The binder covers a face built from helices, where leucines, valines and tryptophans lie among many arginines and lysines. Such a surface offers greasy ground for apolar side chains and positive charge for acidic ones. It belongs to a group II intron maturase-specific domain-containing protein from Bacteroidota, and the binder is a nanobody, a single antibody domain that reaches its target mainly through three loops, CDR1 to CDR3. Everything said here about structure or binding comes from computation; none of it has been measured in a laboratory.

Target sequence: MTFKSVVGIAQKLNPRIRGWINYYGKYRISNLHSVFKLVNLRLVRWARIRYKRYKTSIKRAYKWLTRVQQQYPYLFYHWQLGFLS
Starting binder sequence: QVQLVESGGGLVQAGGSLRLSCAASGRLSSDSIVGWFRQAPGKEREIVGAIFWGDGDTYYADSVRGRVTISRDYAQNTVYLQMNSLKPEDTAVYYCAALDEDPDFADSIDGLRTYWGQGTQVTVSS

Predicted starting complex, target first:
């Protein structure tokens, strides 16, 4: 991902996230949990690439993700539904 | 379109080791992330760990830290989960899943894809 900000990533991904919820939500909730864990880990990777202070620590980048979720709980559609870090 | 196939599950005594494989039927992009998940009877599916295909960077859940290793083999298009010091509570169906970005469609909404395996059973006897 080459986006300059997490807001830009959310705008790109949210339509896809809504589609996955519609496809899996009735019958395959465990698949949704798995997908959203991977989406959150990809956001963590983006932060590690984007910010030098996170480059060597996935733990620090995960804490960054937690802070974003706390400050902007509606930024990503799956966060609104409780699929957090 | 990529399919994932898990293998390597089976029955093992407590304290033993197993290596699970997740073979992909097609090329994964350098931006792909492959995760290992498990689901014990009556429990929710939980992440075990993940590997970033391009650079091999890994993430491990706290519940398994120090007991598992995730690696990949580019030539075989395969991700491995090595599990050591197995306990009865590790008994579960183990799944791999991937989140992949197709470089040919990187700017399109269709360029981000998900893939799943069917699972492999691991049973750890006491």
């Amino acid at each position: 991902m080459t986006f300059k900000s997490v807001v830009g990533i959310a705008q790109k991904l949210n339509p896809r996230i809504r589609g996955w919820i519609n496809y899996y939500g009735k019958y395959r909730i465990s698949n949704l949990h798995s997908v959203f864990k991977l989406v959150n880990l990809r956001l963590v990777r983006w932060a590690r690439i984007r910010y030098k202070r996170y480059k060597t620590s996935i733990k620090r980048a995960y804490k960054w993700l937690t802070r974003v979720q706390q400050q902007y709980p509606y930024l990503f559609y799956h966060w609104q539904l409780g699929f957090l870090s | 379109q990529v399919q994932l196939v898990e293998s390597g599950g089976g029955l093992v005594q407590a304290g033993g080791s197993l290596r699970l494989s997740c073979a992909a039927s097609g090329r994964l992009s350098s931006d792909s992330i492959v995760g290992w998940f498990r689901q014990a009877p009556g429990k929710e599916r939980e992440i075990v760990g993940a590997i970033f295909w391009g650079d091999g960077d890994t993430y491990y859940a706290d519940s398994v830290r120090g007991r598992v290793t995730i690696s990949r083999d580019y030539a075989q298009n395969t991700v491995y989960l090595q599990m050591n010091s197995l306990k009865p509570e590790d008994t579960a169906v183990y799944y791999c899943a991937a989140l992949d970005e197709d470089p040919d469609f990187a700017d399109s909404i269709d360029g981000l894809r998900t893939y799943w395996g069917q699972g492999t059973q691991v049973t750890v006897s006491s």

Residues are numbered sequentially along each chain. In the starting model, binder residues I33, F52, Y59 and L99 pack on apolar parts of the target, while D55, D57, E101 and D110 form salt bridges with target arginines R45, R48, R42 and R16. Each mutant below is built on the incumbent, the best design so far, and its edits are kept only if it is predicted to bind better.

Problem. The first mutant carries Y59D in CDR2 and I109F in CDR3. Binder Y59 packs on target L41, I58 and Y62; binder I109 makes only a backbone hydrogen bond to target R16. True or false: this mutant is predicted to outperform the incumbent in binding the target.

Solution. True, it is predicted to outperform it, and both edits carry forward. D59 still packs on I58 and now hydrogen-bonds to Y62. F109 packs on I9, L13, R42, L43 and W46, while D110 exchanges its salt bridge with R16 for one with K12. The large apolar ring of F109 probably suits this greasy patch, but the two edits came together, so neither can claim the gain.

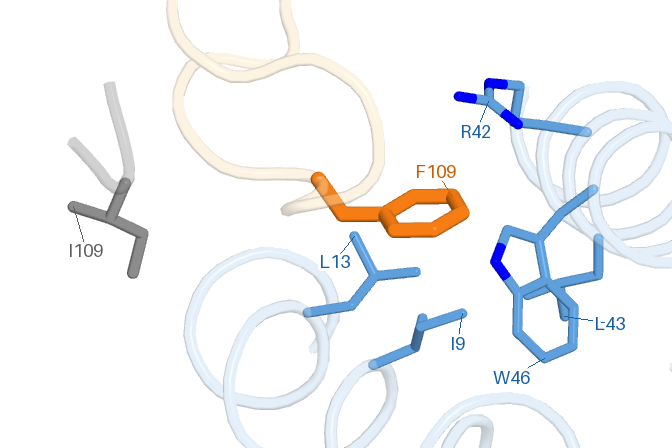
Binder edit I109F, with the old side chain in gray, the new one in orange, and target residues I9, L13, R42, L43 and W46 in blue. Throughout, dashed lines are the polar contacts of just the one model drawn; some don't hold up in repeat predictions, and the text doesn't count them.

Problem. Now I33V, a single edit in CDR1. In the incumbent, binder I33 packs on target L41 and R42. Is the edit predicted to disrupt the binder's association with the target?

Solution. No, association is predicted to be promoted, and V33 joins the incumbent. V33 packs on L38 instead. Nearby, binder D31 gains a salt bridge with R42 and D59 now also packs on L41, though D110 loses its bridge to K12. The shorter side chain may simply fit this spot better.

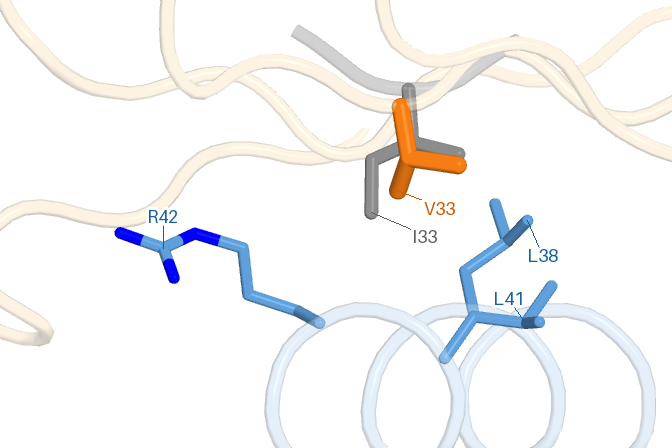
Binder edit I33V beside target residues L38, L41 and R42.

Problem. The next mutant combines D31V, V33I and F52N. In the incumbent, D31 forms a salt bridge with target R42, V33 packs on L38, and F52 in CDR2 packs on L41 and R45. Would this mutant be expected to hurt the binder's grip on the target?

Solution. Yes, it is predicted to weaken binding greatly, and the incumbent stands. The model finds no placement it can trust, so there are no new contacts to read. One plausible factor is that D31V removes a negative charge facing an arginine, but the three edits cannot be separated.

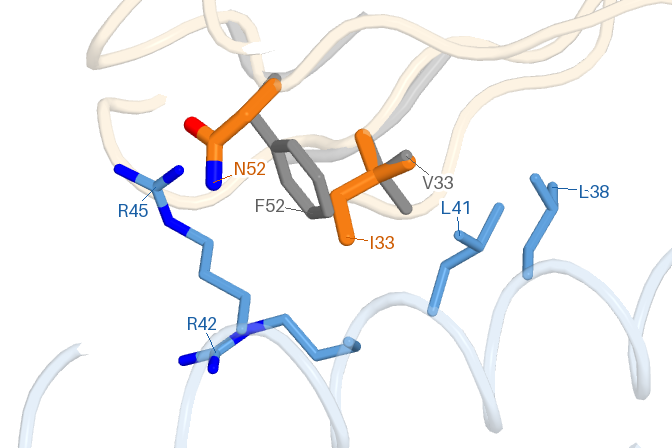
Binder edits V33I and F52N, laid onto the earlier design's pose, near target residues L38, L41, R42 and R45.

Problem. Another triple mutant: F52W, D59N and L112A. F52 packs on target L41 and R45; D59 packs on L41 and I58 and hydrogen-bonds to Y62; L112 in CDR3 packs on L13 and W20 and makes a backbone hydrogen bond to R16. True or false: the mutant is predicted to outperform the incumbent.

Solution. False, it is predicted to underperform by a wide margin, so none of the edits is kept. Its binding position is too uncertain to describe. L112A leaves much less apolar surface for L13 and W20, which may contribute, but the result does not say which edit matters most.

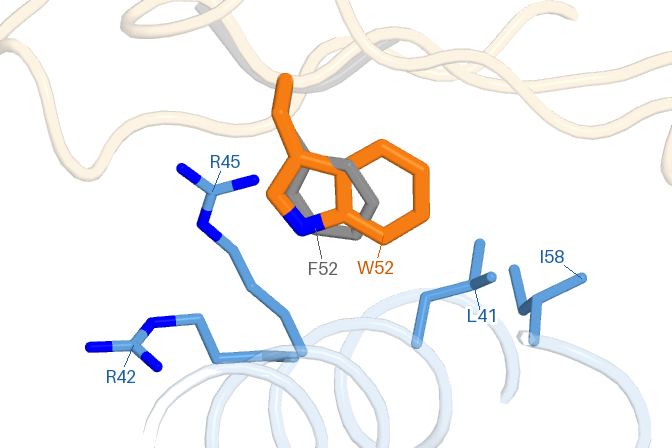
Binder edit F52W, laid onto the earlier design's pose, near target residues L41, R42, R45 and I58.

Problem. This mutant brings F52H, F109L and L112G. F52 rests on target L41 and R45, F109 packs on I9, L13, R42, L43 and W46, and L112 packs on L13 and W20 with a backbone hydrogen bond to R16. Are these edits predicted to disrupt association?

Solution. Yes, association is predicted to be badly disrupted, and the incumbent is unchanged. No dependable pose emerges. All three edits reduce apolar bulk or add polarity where the incumbent packs on the target, a likely but shared cause.

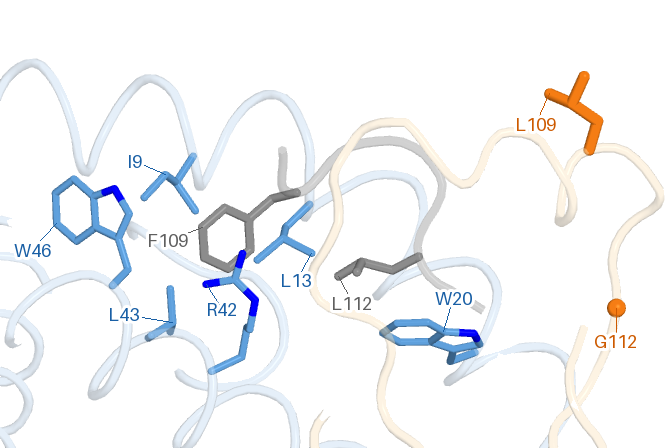
Binder edits F109L and L112G, laid onto the earlier design's pose, near target residues I9, L13, W20, R42, L43 and W46.

Problem. Consider V33L, L99A and L112P together. V33 packs on target L38; L99 in CDR3 packs on W20, L38 and V39; L112 packs on L13 and W20 and hydrogen-bonds to R16 through its backbone. Would the mutant be expected to hurt the binder's grip?

Solution. Yes, predicted binding is far weaker, and the edits are dropped. The model cannot place the mutant with confidence. Proline has no backbone N–H to donate and restricts the chain, while L99A removes apolar bulk; either could contribute, and the trial does not tell them apart.

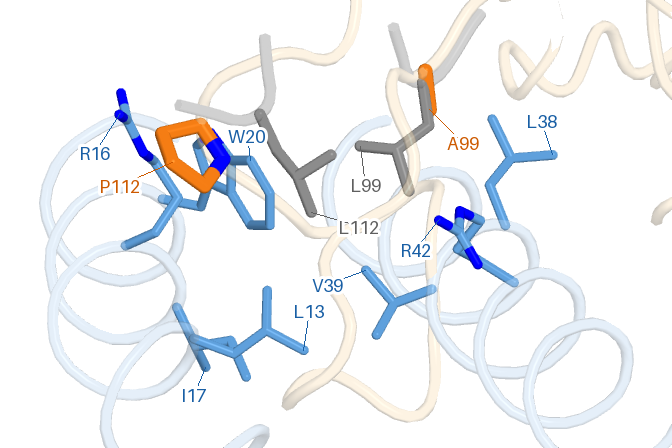
Binder edits L99A and L112P, laid onto the earlier design's pose, near target residues L13, R16, I17, W20, L38, V39 and R42.

Problem. Two CDR3 edits, F109L and G111Q. F109 packs on target I9, L13, R42, L43 and W46, whereas G111 only grazes R16. True or false: this mutant is predicted to outperform the incumbent.

Solution. False, it is predicted to fall far short, and F109 and G111 stay. Here a pose can be read: L109 packs only on K12 and L13, while Q111 still makes just a slight contact with R16. The lost packing around position 109 is the clearest change, and leucine's lack of an aromatic ring may explain it, although G111Q is not cleared of blame.

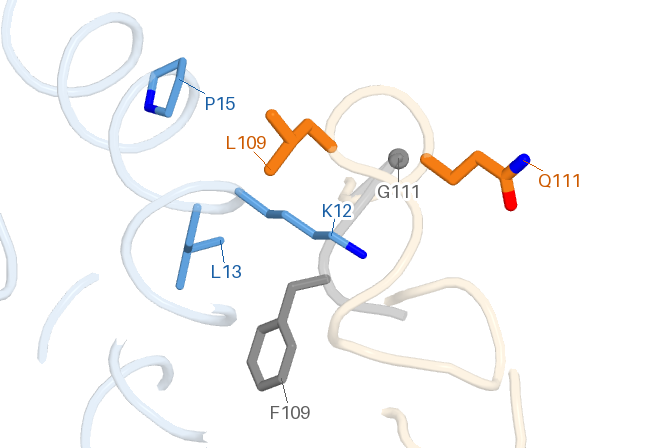
Binder edits F109L and G111Q, with the old binder laid onto the new pose, near target residues K12, L13 and P15.

Problem. D59F is tried alone. Binder D59 packs on target L41 and I58 and hydrogen-bonds to Y62. Is the edit predicted to disrupt the binder's association with the target?

Solution. Yes, it is predicted to be severely disrupted, and D59 remains. The binder shifts on the target, and F59 packs on Q80. D31 loses its salt bridge with R42, L99 its packing on W20, and F109 its packing on I9. Phenylalanine has neither the charge nor the hydrogen-bonding side chain of aspartate, which probably matters here.

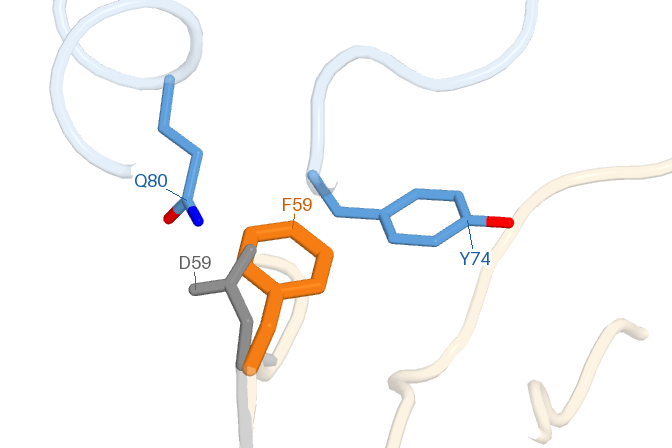
Binder edit D59F, with the old binder laid onto the new pose, near target residues Y74 and Q80.

Problem. D31S is another lone edit. D31 forms a salt bridge with target R42. Would this mutant be expected to hurt the binder's grip?

Solution. No, binding is predicted to hold about steady. A tie earns no promotion, so D31 stays in the incumbent. S31 makes a backbone hydrogen bond to R42 in place of the salt bridge; V33 gains packing on L41 while D59 loses it. These exchanges may roughly cancel, suggesting that the charge at 31 is useful but not essential.

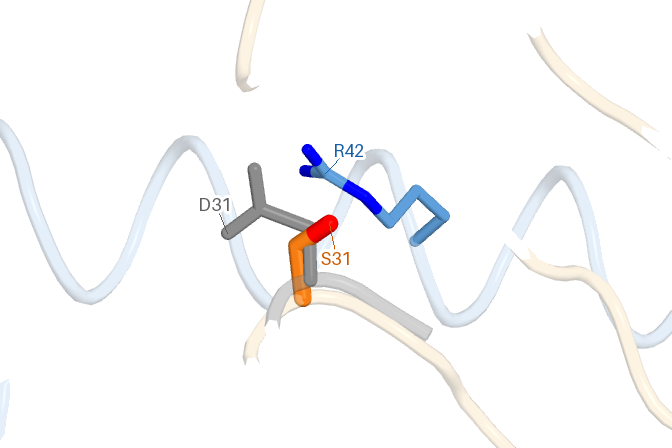
Binder edit D31S beside target residue R42.

Problem. The next mutant has V33I, F109I and T114V. V33 packs on target L38, F109 on I9, L13, R42, L43 and W46, and T114 in CDR3 on W20 and V35. True or false: it is predicted to outperform the incumbent.

Solution. False, it is predicted to do far worse, and the incumbent keeps its place. The computed pose is unreliable. F109I gives up an aromatic ring that packs on five target residues, a reasonable suspect, but its companions prevent a firm verdict.

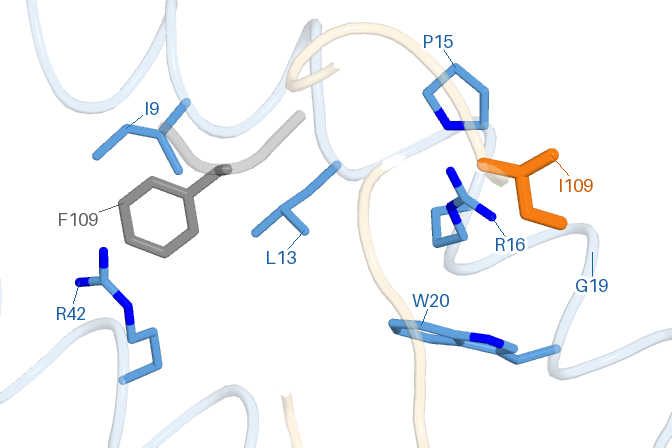
Binder edit F109I, laid onto the earlier design's pose, near target residues I9, L13, P15, R16, G19, W20 and R42.

Problem. F52L, D59E and F109Y arrive together. F52 packs on target L41 and R45; D59 packs on L41 and I58 and hydrogen-bonds to Y62; F109 packs on I9, L13, R42, L43 and W46. Are they predicted to disrupt association?

Solution. Yes, predicted association drops sharply, and no edit is carried forward. Again the model offers no trustworthy interface. F109Y keeps the ring but adds a polar hydroxyl in a mostly apolar patch, which may be unwelcome; the mutant cannot isolate that effect.

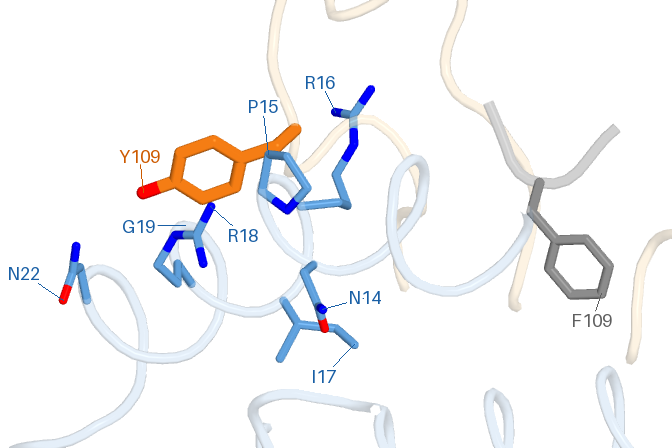
Binder edit F109Y, laid onto the earlier design's pose, near target residues N14, P15, R16, I17, R18, G19 and N22.

Problem. Now V33M, F109Y and T114W. V33 packs on target L38, F109 on I9, L13, R42, L43 and W46, and T114 on W20 and V35. Would this mutant be expected to hurt the binder's grip?

Solution. Yes, it is predicted to weaken binding greatly, so the incumbent survives. The binder takes up a different pose: M33 lies only near V7 and L75, Y109 packs on R67 and makes a backbone hydrogen bond to Y54, and W114 packs on Y72. The added bulk at 33 and 114 may not fit the original arrangement, but no single edit can be blamed.

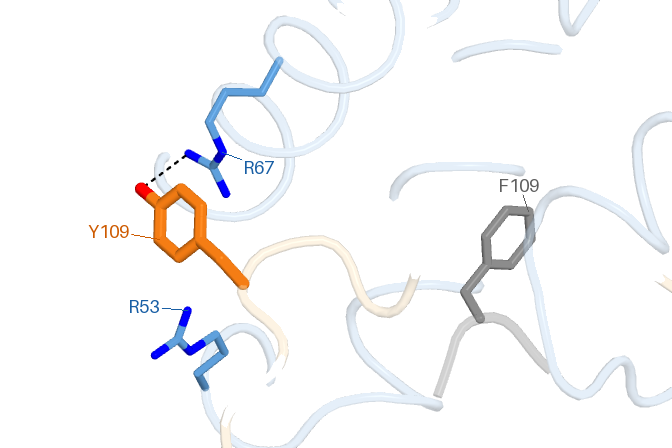
Binder edit F109Y, with the old binder laid onto the new pose, near target residues R53 and R67.

Problem. This mutant has D59E, G111Q and L112V. D59 packs on target L41 and I58 and hydrogen-bonds to Y62, G111 makes a marginal contact with R16, and L112 packs on L13 and W20 with a backbone hydrogen bond to R16. True or false: it is predicted to outperform the incumbent.

Solution. False, it is predicted to underperform, plainly though not drastically, and the edits are set aside. E59 packs only on I58, Q111 adds nothing clear, and V112 keeps its packing but loses the backbone hydrogen bond. L99 gains packing on R42. The lost hydrogen bonds at 59 and 112 may outweigh that gain; their separate shares are unknown.

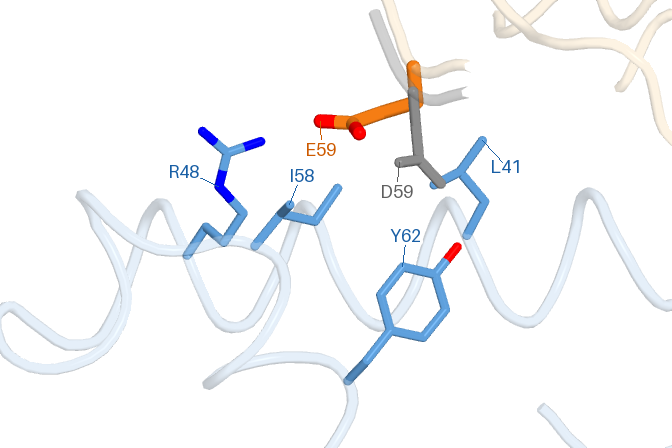
Binder edit D59E near target residues L41, R48, I58 and Y62.

Problem. F109V stands alone. F109 packs on target I9, L13, R42, L43 and W46. Is the edit predicted to disrupt the binder's association?

Solution. Yes, the predicted disruption is large, and F109 stays. The mutant has no pose firm enough to interpret. With no other edit involved, the loss belongs to this substitution: valine is apolar too, but it is smaller and has no ring, so it probably cannot cover the same patch.

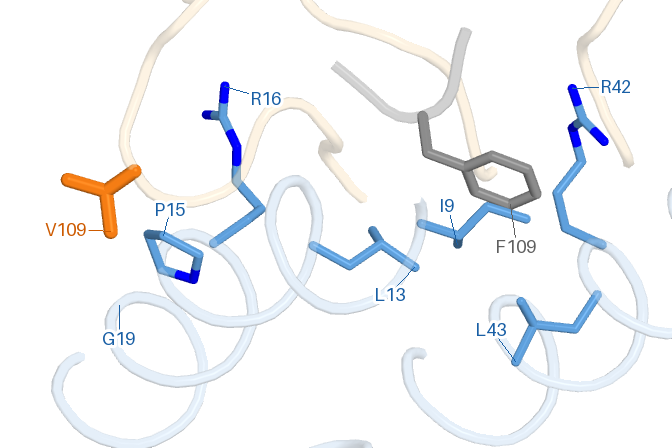
Binder edit F109V, laid onto the earlier design's pose, near target residues I9, L13, P15, R16, G19, R42 and L43.

Problem. L99Y and T114M change two CDR3 positions. L99 packs on target W20, L38 and V39; T114 packs on W20 and V35. Would the mutant be expected to hurt the binder's grip?

Solution. Yes, predicted binding is much weaker, and both original residues are retained. The model does not settle on a credible pose. Both new side chains are larger, so crowding near W20 is possible, but the contacts cannot confirm it.

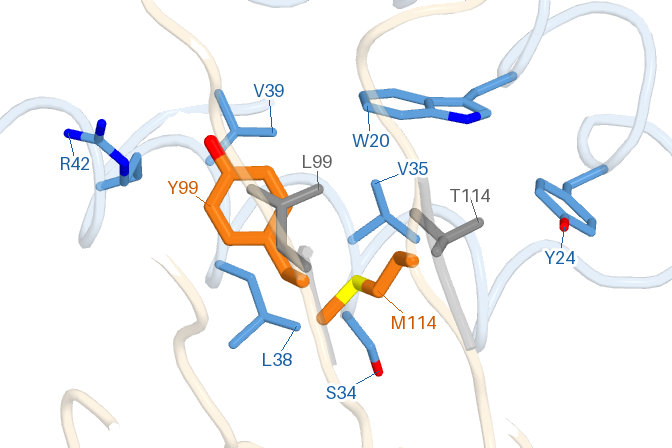
Binder edits L99Y and T114M, laid onto the earlier design's pose, near target residues W20, Y24, S34, V35, L38, V39 and R42.

Problem. Next come F52Y, D110E and T114V. F52 packs on target L41 and R45, D110 only brushes K12, and T114 packs on W20 and V35. True or false: this mutant is predicted to outperform the incumbent.

Solution. True, it is predicted to outperform it, and all three edits enter the incumbent. Y52 packs on L41, R45 and I58, and its side chain hydrogen-bonds to the backbone of L41. E110 packs on K12 and makes a backbone hydrogen bond to R16; V114 keeps the packing of T114. D31 also gains a salt bridge with R45, while D59 loses its contacts with L41 and Y62. Tyrosine's mix of ring and hydroxyl probably helps at 52, but the gain belongs to the trio.

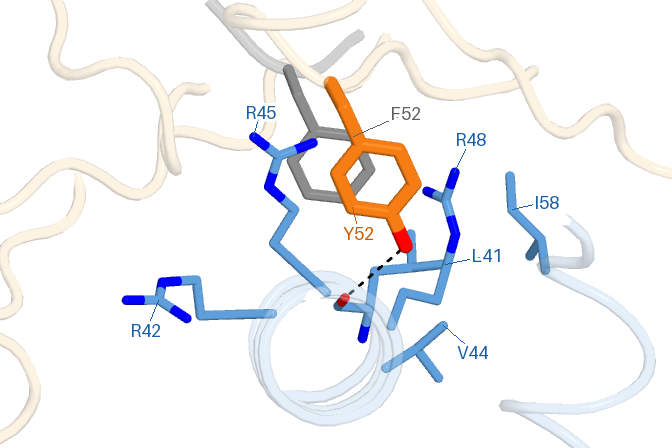
Binder edit F52Y near target residues L41, R42, V44, R45, R48 and I58.

Problem. Y52D is tested alone on the new incumbent. Y52 packs on target L41, R45 and I58, and its side chain hydrogen-bonds to the backbone of L41. Is the edit predicted to disrupt association?

Solution. Yes, association is predicted to be strongly disrupted, and Y52 is kept. D52 does form a salt bridge with R45, but its packing is limited to that residue, and binder E101 loses its salt bridge with R42. One added charge pair probably does not repay the lost aromatic surface.

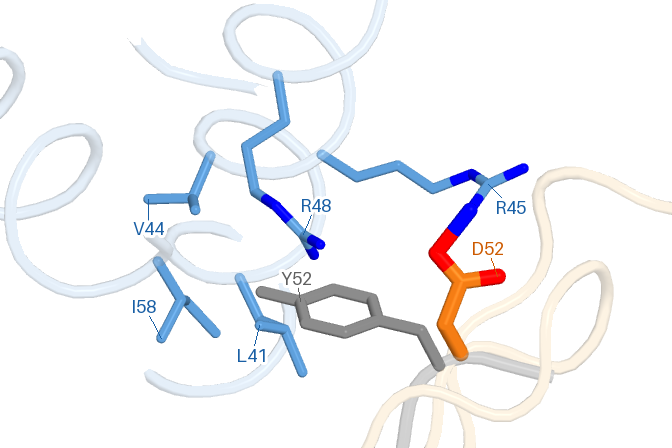
Binder edit Y52D near target residues L41, V44, R45, R48 and I58.

The overall best is therefore the mutant with F52Y, D110E and T114V, built on the earlier Y59D, I109F and I33V. It is predicted to bind far better than the starting design.

Final binder sequence: QVQLVESGGGLVQAGGSLRLSCAASGRLSSDSVVGWFRQAPGKEREIVGAIYWGDGDTDYADSVRGRVTISRDYAQNTVYLQMNSLKPEDTAVYYCAALDEDPDFADSFEGLRVYWGQGTQVTVSS

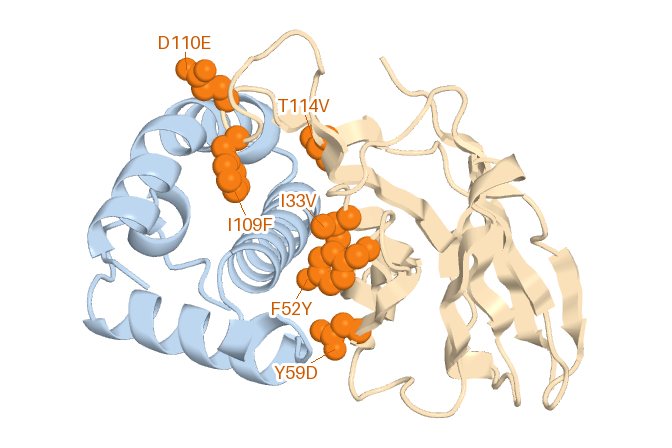
The whole final complex, with the target in pale blue, the binder in pale orange, and the side chains that differ from the start as orange spheres.

What does this target want from a binder? The predictions favor a broad apolar ring at 109, over I9, L13, L43 and W46. Phenylalanine is the best residue tried there; valine alone fails badly, and mutants with leucine, isoleucine or tyrosine also fail, though always in company. At 52 they favor tyrosine, which combines packing with a hydrogen bond. Aspartate in its place is a large loss despite its salt bridge, while tryptophan, histidine, leucine and asparagine appear only in losing combinations.

Around these two, smaller choices count. Valine suits 33 better than isoleucine, and larger residues there have no success to their name. Aspartate is favored at 59, where phenylalanine alone is costly. Leucine is the safest choice at 99 and 112, though its replacements were never tested singly. Valine is acceptable at 114 in the best design, but also appears in a losing mutant; tryptophan and methionine have only losing company.

Finally, the arginines and lysines favor acidic partners: D31, D55, D57 and E101 all form salt bridges in the final model, as does D107 with K12. Serine can stand in at 31, and the other four were never varied. Binder R113 lies close to target R16, a like-charge pairing that remains untested. The broad lesson is to pair acidic residues with the positive rim without giving up the apolar and aromatic packing at its center.